A phenylalanine on a helix, flanked by alanine and leucine, is the landmark of this site on TtrR, the tetrathionate response regulatory protein of Salmonella typhimurium. A short loop and a second helix complete the surface, which faces a 90-residue minibinder.

Target sequence: MATIHLLDDDTAVTNACAFLLESLGYDVKCWTQGADFLAQASLYQAGVVLLDMRMPVLDGQGVHDALRQCGSTLAVVFLTGHGDVPMAVEQMKRGAVDFLQKPVSVKPLQAALERALTVSSAAVARREIILCYQQLTPKERELASLVAKGFMNREIAEAMNIAVRTVEVHRARVMEKMQAGSLAELIRRFEKMASPETRIRTTYEP

Starting binder sequence: SPPLTPEGVLARFRREYEERGFKMASQIIVLALLALNLDDDDLEAFLAALDVFIREQGLSPEEREAFEKVKALYEKRLAEVRAEKARRAQ

This is the structural model for those sequences.
């Protein structure tokens, strides 16, 4: 079960929300300080951050910015009080999945968590493919791009000015490193890697 | 996503009682009522869970009385929520 991280400095709110989430079957971790969360949580797994907008020292915007900067795969859902809606809307533009007004209602919370978990799971899957791609040599990446365009081995050999046998070796290595069992699967993995990223970013930077 | 069920609430509430005792368990169930926006279906799940808990947990007379009072708070809130829904339907 993916982890729900609940960040709120109000212990009555965190205790009640955690009780509800655990009653729904979620694995929940509570944090009263954003710095502790950023230092200690697993930031590259599937999960959701239920993130209070206002917290002392490092507020919700600061936590969200840090998650974006390090390419965390956690999806962010803001918890807002009165008067915080404009800031929540701005955070939506910065890649938050949703926001919920306090006091939290069960059905809207469940709906937001479902969307957020889908977003986070997709980000994890994409990151895994990117990490595979990072294992390719420059020659393997050049070959991979030609394979993705549909070139045959002889066409690849001509384009890269190498022997067809060398293309076959590189192709086998690319399939292995990309963990693809078929050409169709390889193409699907490249397409998933190239898809526009949600506000959750990987650590990969070309 | 699975709905909030009496079984889920009961399992979590039993864990609180067994691990942290009567005082913490009574506090958390009251906090849930005060800090969350529970609709009628949610309140029904909590009430069903409390019914089973009170019947099955082997509570002292003092503990039983306290949890019956918590149940009464949930029943009052449920009546309020149902009355409001009925007014809106008219």
């Amino acid at each position: 079960m993916a982890t729900i991280h609940l960040l709120d400095d109000d212990t009555a709110v965190t205790n009640a929300c955690a009780f509800l989430l655990e009653s729904l079957g979620y694995d929940v971790k509570c944090w009263t300080q954003g710095a502790d969360f950023l230092a200690q949580a697993s930031l590259y797994q599937a999960g959701v951050v239920l993130l209070d907008m206002r917290m002392p020292v490092l507020d919700g915007q600061g936590v969200h910015d840090a998650l974006r900067q390090c390419g965390s795969t956690l999806a962010v859902v803001f918890l807002t009080g009165h008067g915080d809606v404009p800031m929540a809307v701005e955070q939506m533009k910065r890649g938050a999945v949703d926001f919920l007004q306090k006091p939290v209602s069960v059905k809207p919370l469940q709906a937001a968590l479902e969307r957020a978990l889908t977003v986070s799971s997709a980000a994890v899957a994409r990151r895994e493919i990117i990490l595979c791609y990072q294992q390719l040599t420059p020659k393997e990446r050049e070959l991979a791009s030609l394979v993705a365009k549909g070139f045959m081995n002889r066409e690849i050999a001509e384009a890269m000015n190498i022997a067809v046998r060398t293309v076959e070796v590189h192709r086998a290595r690319v399939m292995e490193k990309m963990q693809a069992g078929s050409l169709a699967e390889l193409i699907r993995r490249f397409e998933k890697m190239a898809s526009p990223e949600t506000r959750i970013r990987t650590t990969y930077e070309p | 996503s699975p709905p909030l069920t009496p079984e889920g609430v009961l399992a979590r509430f039993r864990r609180e009682y067994e691990e942290r005792g009567f005082k913490m368990a009574s506090q958390i169930i009251v906090l849930a009522l005060l800090a969350l926006n529970l609709d009628d279906d949610d309140l029904e799940a909590f009430l069903a869970a409390l019914d089973v808990f009170i019947r099955e947990q082997g509570l002292s007379p003092e503990e039983r009385e306290a949890f019956e009072k918590v149940k009464a708070l949930y029943e009052k809130r449920l009546a309020e929520v149902r009355a409001e829904k009925a007014r809106r339907a008219q």

All structures and all effects of changing the sequence come from computer prediction, not from measurement. Each design is compared with its parent, the best binder up to that point.

Binder Leu36 lies in a loop, against target Ala16, Cys17 and Leu20. Does L36F make a better binder than the parent? No, it is predicted to be a poorer one. The ring keeps those partners and adds target Val104, but binder Arg12 loses target Ser23 and binder Ile28 loses target Asn15. In this setting, the extra bulk may shift how the binder sits.

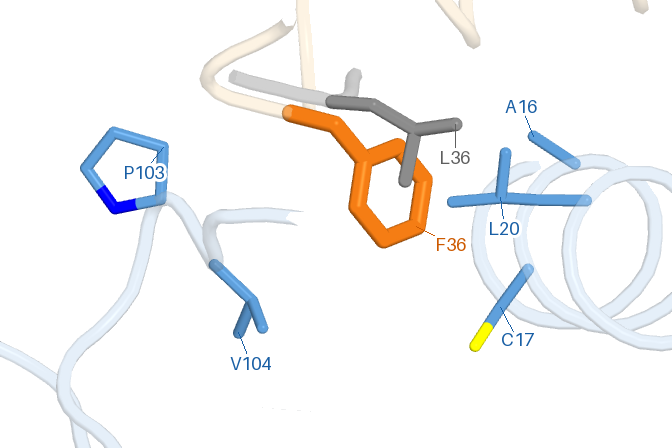
L36F, with the old side chain gray, the new one orange, and target residues including Ala16, Cys17, Leu20 and Val104 blue. Only one of the repeated predictions is pictured each time, with dashes for its possible hydrogen bonds; the text counts only contacts that most of the models share.

Binder Ala35, in helix 2, only grazes the target, while Asp42, in helix 3, rests on target Val106. Is a design combining A35V and D42E with L36F predicted to bind better? No, it comes out comparable, and the parent stays. Val35 forms a backbone hydrogen bond with target Val104 and Glu42 keeps the Val106 contact, but binder Arg12 loses its salt bridge to target Glu22. The two added swaps appear, between them, to offset the cost of L36F.

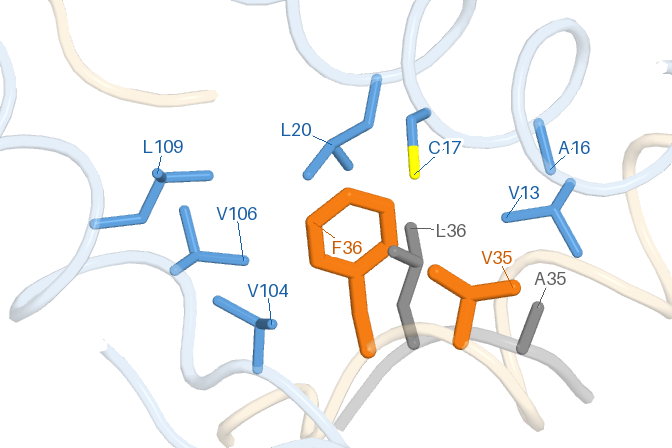
L36F and A35V beside target Ala16, Cys17, Leu20 and Val104.

Binder Phe13, in helix 1, leans on target Phe19. Is predicted binding better when F13L accompanies A35V and L36F, or not? Better, yes, though slightly, and this design becomes the parent. Leu13 still meets Phe19, Val35 touches target Ala16, and Phe36 covers target Cys17, Leu20 and Val104. A smaller residue at 13 may help the larger pair settle, but no swap can take the credit alone.

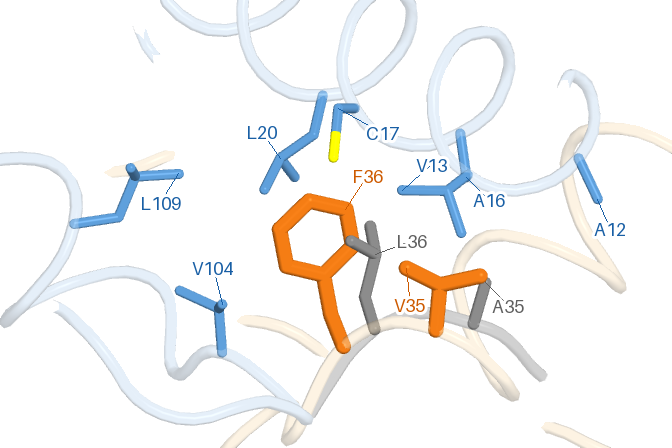
L36F and A35V in the design carrying F13L, with target Ala16, Cys17, Leu20 and Val104.

With binder Phe36 now on target Cys17, Leu20 and Val104, does the binder hold on better with F36W? No, predicted binding is worse. Tryptophan reaches further, to target Leu21 and Leu109, yet binder Leu31 and Val35 lose target Ala12 and Ala16, respectively. The larger ring may lever helix 2 away.

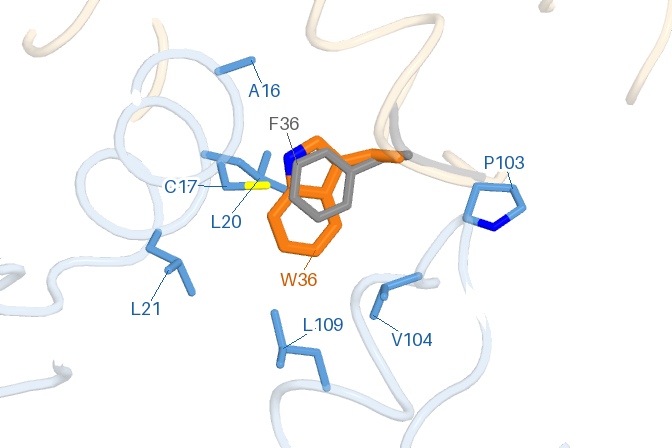
F36W among target Cys17, Leu20, Leu21, Val104 and Leu109.

Binder Arg15, in helix 1, forms a salt bridge with target Glu22. Would R15K hurt the binder's grip? No, binding is expected to hold steady, and the parent is kept. Lysine finds no lasting partner on the target, which suggests that this bridge is dispensable, perhaps because binder Arg12 also pairs with Glu22.

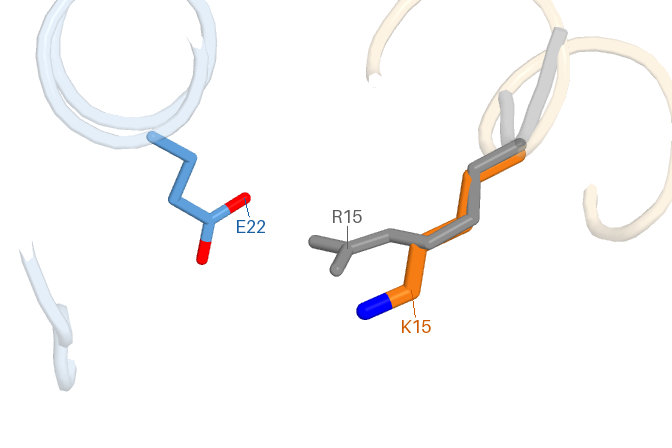
R15K near target Glu22.

Binder Leu13 touches target Phe19, binder Ile28 in helix 2 touches target Asn15 and Phe19, and binder Asp41 in helix 3 pairs with target Lys107. Do L13M, I28F and D41Y together weaken the interaction? Yes, the predicted interaction is far weaker. The binder cannot be placed reliably, so its new contacts are unknown. Crowding around Phe19 and the removal of a charge are both plausible causes.

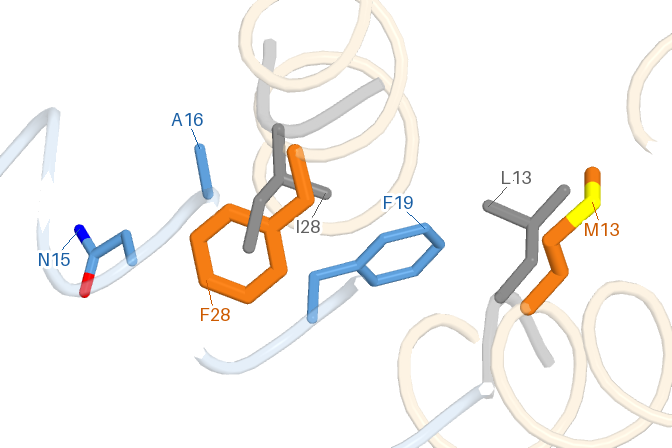
I28F and L13M with target Asn15, Ala16 and Phe19.

Binder Ile29 in helix 2 and Phe46 in helix 3 both contact target Phe19. Phe46 also meets target Leu20, and binder Asp42 meets target Val106. Is the version with I29L, D42E and F46R a better binder than the parent? No, it is predicted to be a much poorer one. No trustworthy bound arrangement emerges. Putting a charged arginine against a hydrophobic patch is a likely cause, although this design cannot separate the swaps.

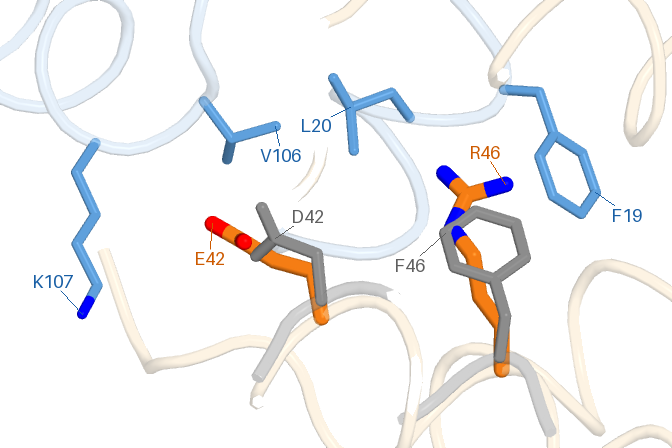
F46R and D42E with target Phe19, Leu20, Val106 and Lys107.

Binder Asn37, a loop residue, lies along target Pro103, Val104 and Ser105, while binder Arg15 and Asp41 pair with target Glu22 and Lys107. Is the design with R15Y, N37I and D41Y predicted to be the better binder? No, it is predicted far worse. Ile37 keeps the backbone hydrogen bond to Val104 but loses the one to Ser105. Neither tyrosine makes a stable contact, and binder Asp39 also loses its bridge to Lys107. These polar losses probably add up.

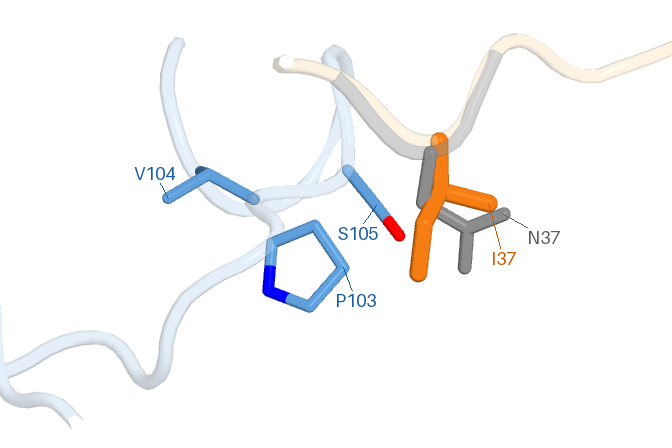
N37I beside target Pro103, Val104 and Ser105.

Binder Asp42 sits against the hydrophobic target Val106. Is binding better after D42V, or not? It is not, as the prediction is worse. Valine keeps that contact, but others slip elsewhere, including binder Leu4 on target Leu20. With target Lys107 next door, a negative charge may suit this position better than a wholly nonpolar side chain.

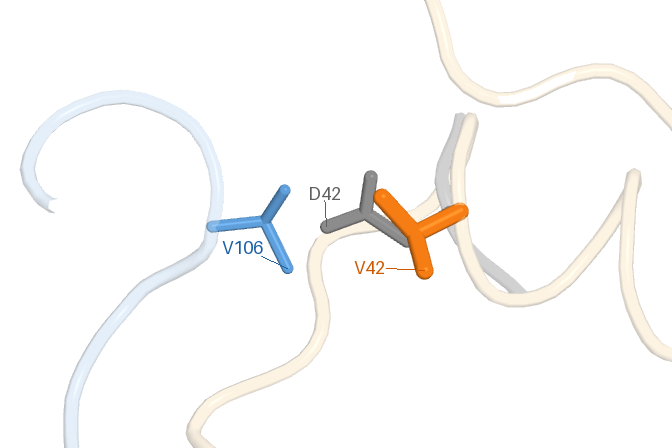
D42V next to target Val106.

Binder Val9 in helix 1 touches target Phe19, binder Ala32 in helix 2 just brushes target Ala16, and binder Asn37 follows the target loop. Does the binder bind better with V9Y, A32I and N37L? No, modelled binding is much worse. Tyr9 trades Phe19 for target Leu20 and Ser23, Ile32 presses on Ala16 and Phe19, and Leu37 lacks the hydrogen bond to target Ser105. Binder Leu4 and Arg12 both lose Ser23. Added bulk, the missing polar group or both could be responsible.

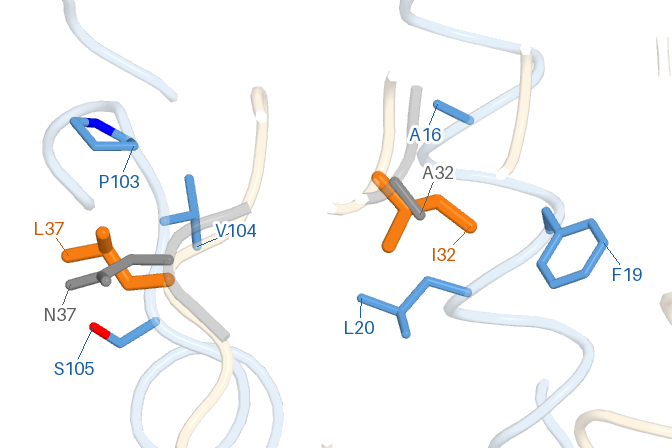
N37L and A32I with target Ala16, Phe19, Pro103 and Ser105.

The parent still has Asp42 against target Val106. Would D42E on its own hurt the binder's grip? No, it is predicted to improve it, and this design becomes the parent. Glu42 keeps Val106 and adds a salt bridge to target Lys107, while binder Val35 gains a backbone hydrogen bond to target Val104. One extra methylene probably brings the charge within reach. The bridge is absent from the earlier design with A35V, L36F and D42E, so the surroundings seem to matter too.

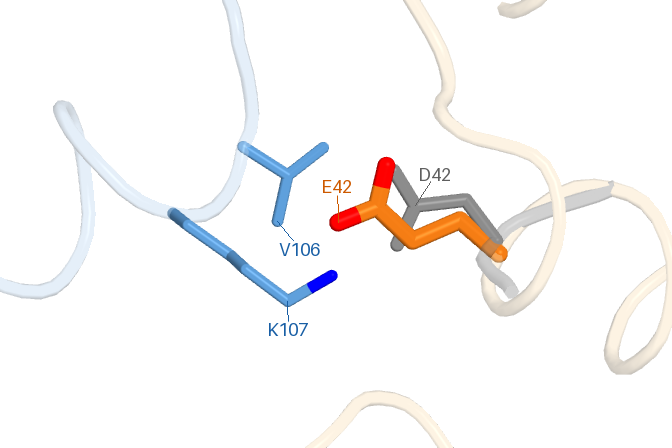
D42E with target Val106 and Lys107.

In this parent, binder Asn37 nestles against target Pro103 and Ser105 and hydrogen bonds to the Pro103 backbone. Does N37F weaken the interaction? Yes, the computed interaction is weaker. Only the backbone hydrogen bond to target Val104 survives. A small amide seems to suit this loop better than a hydrophobic group, which also fits the designs carrying isoleucine or leucine here.

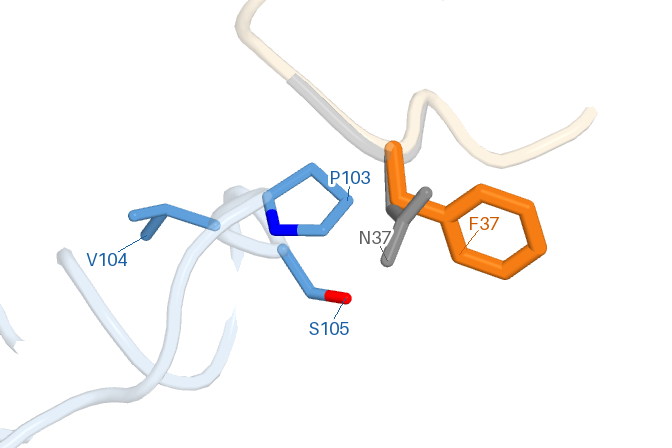
N37F alongside target Pro103, Val104 and Ser105.

Binder Ile28 spans target Asn15 and Phe19. Does I28M give a better binder than the parent? No, it gives a far poorer one in the prediction. Methionine keeps Phe19 but lets go of Asn15. In helix 1, binder Leu13 comes off Phe19, and binder Arg12 no longer lies against target Glu22 and Ser23. The branched, less flexible isoleucine may brace this whole cluster.

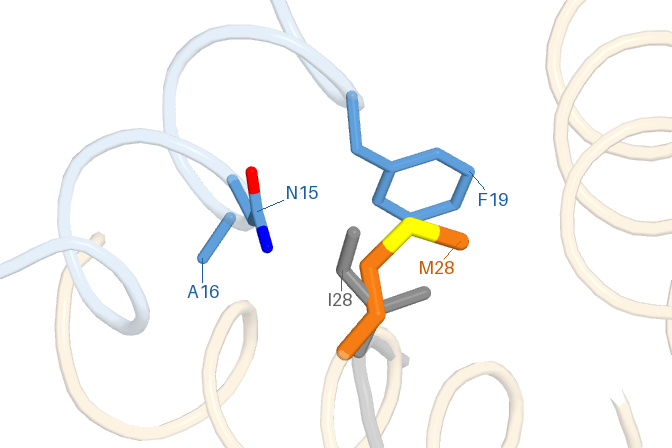
I28M near target Asn15, Ala16 and Phe19.

Binder Leu31, in helix 2, contacts target Ala12. Does L31D weaken the interaction? No, the predicted interaction tightens, and the swap is kept. Asp31 only skims target Ala12 and Ala16, and binder Phe36 loses a contact with target Leu109. The contacts do not explain this gain.

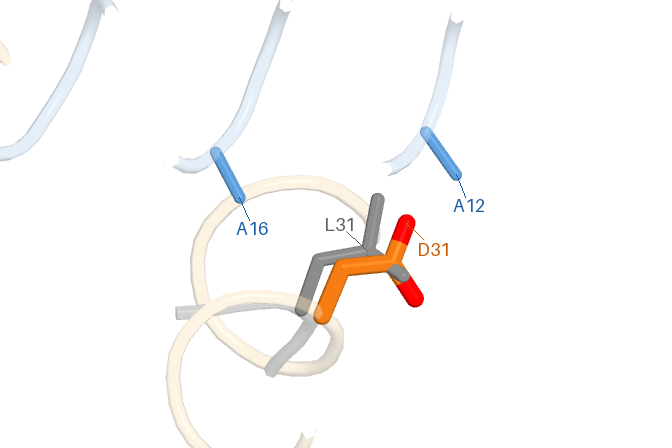
L31D beside target Ala12 and Ala16.

This last design is the best overall. It carries F13L, L31D, A35V, L36F and D42E, has a confidently modelled interface, and is predicted to bind far better than the start.

Final binder sequence: SPPLTPEGVLARLRREYEERGFKMASQIIVDALLVFNLDDDELEAFLAALDVFIREQGLSPEEREAFEKVKALYEKRLAEVRAEKARRAQ

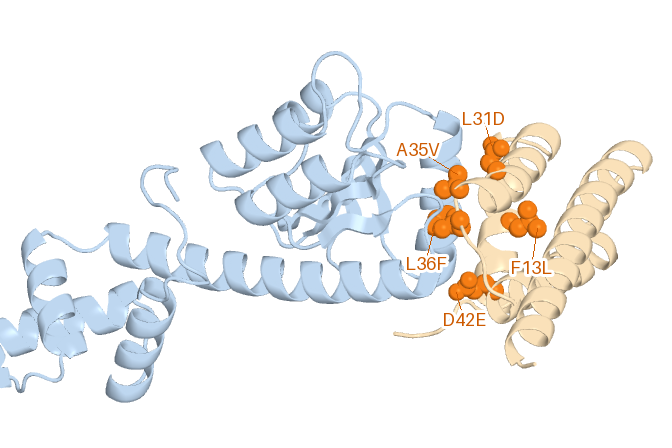
The final complex, with the target pale blue, the binder pale orange and the side chains that differ from the start as orange spheres.

The predictions favor a binder that surrounds target Phe19 with closely fitted hydrophobic side chains, here Val9, Leu13, Ile28, Ile29 and Phe46. Binder Leu4 and Phe36 extend that cover over target Leu20, although Phe36 is favored only in company with Leu13 and Val35. Along the target loop, they favor backbone hydrogen bonds from binder positions 35 and 37 to target Val104, with a small, polar asparagine at 37. Opposite charges complete the interface: binder Arg12 faces target Glu22, and binder Asp39 and Glu42 face target Lys107. At binder position 31, aspartate is preferred to leucine for reasons that remain unclear.

The swaps to avoid, by these predictions, are methionine at binder position 28, tryptophan at 36, phenylalanine at 37 and valine at 42. Arginine at 46 and bulkier residues at 9, 28 and 32 are suspect too, though they appear only alongside other swaps.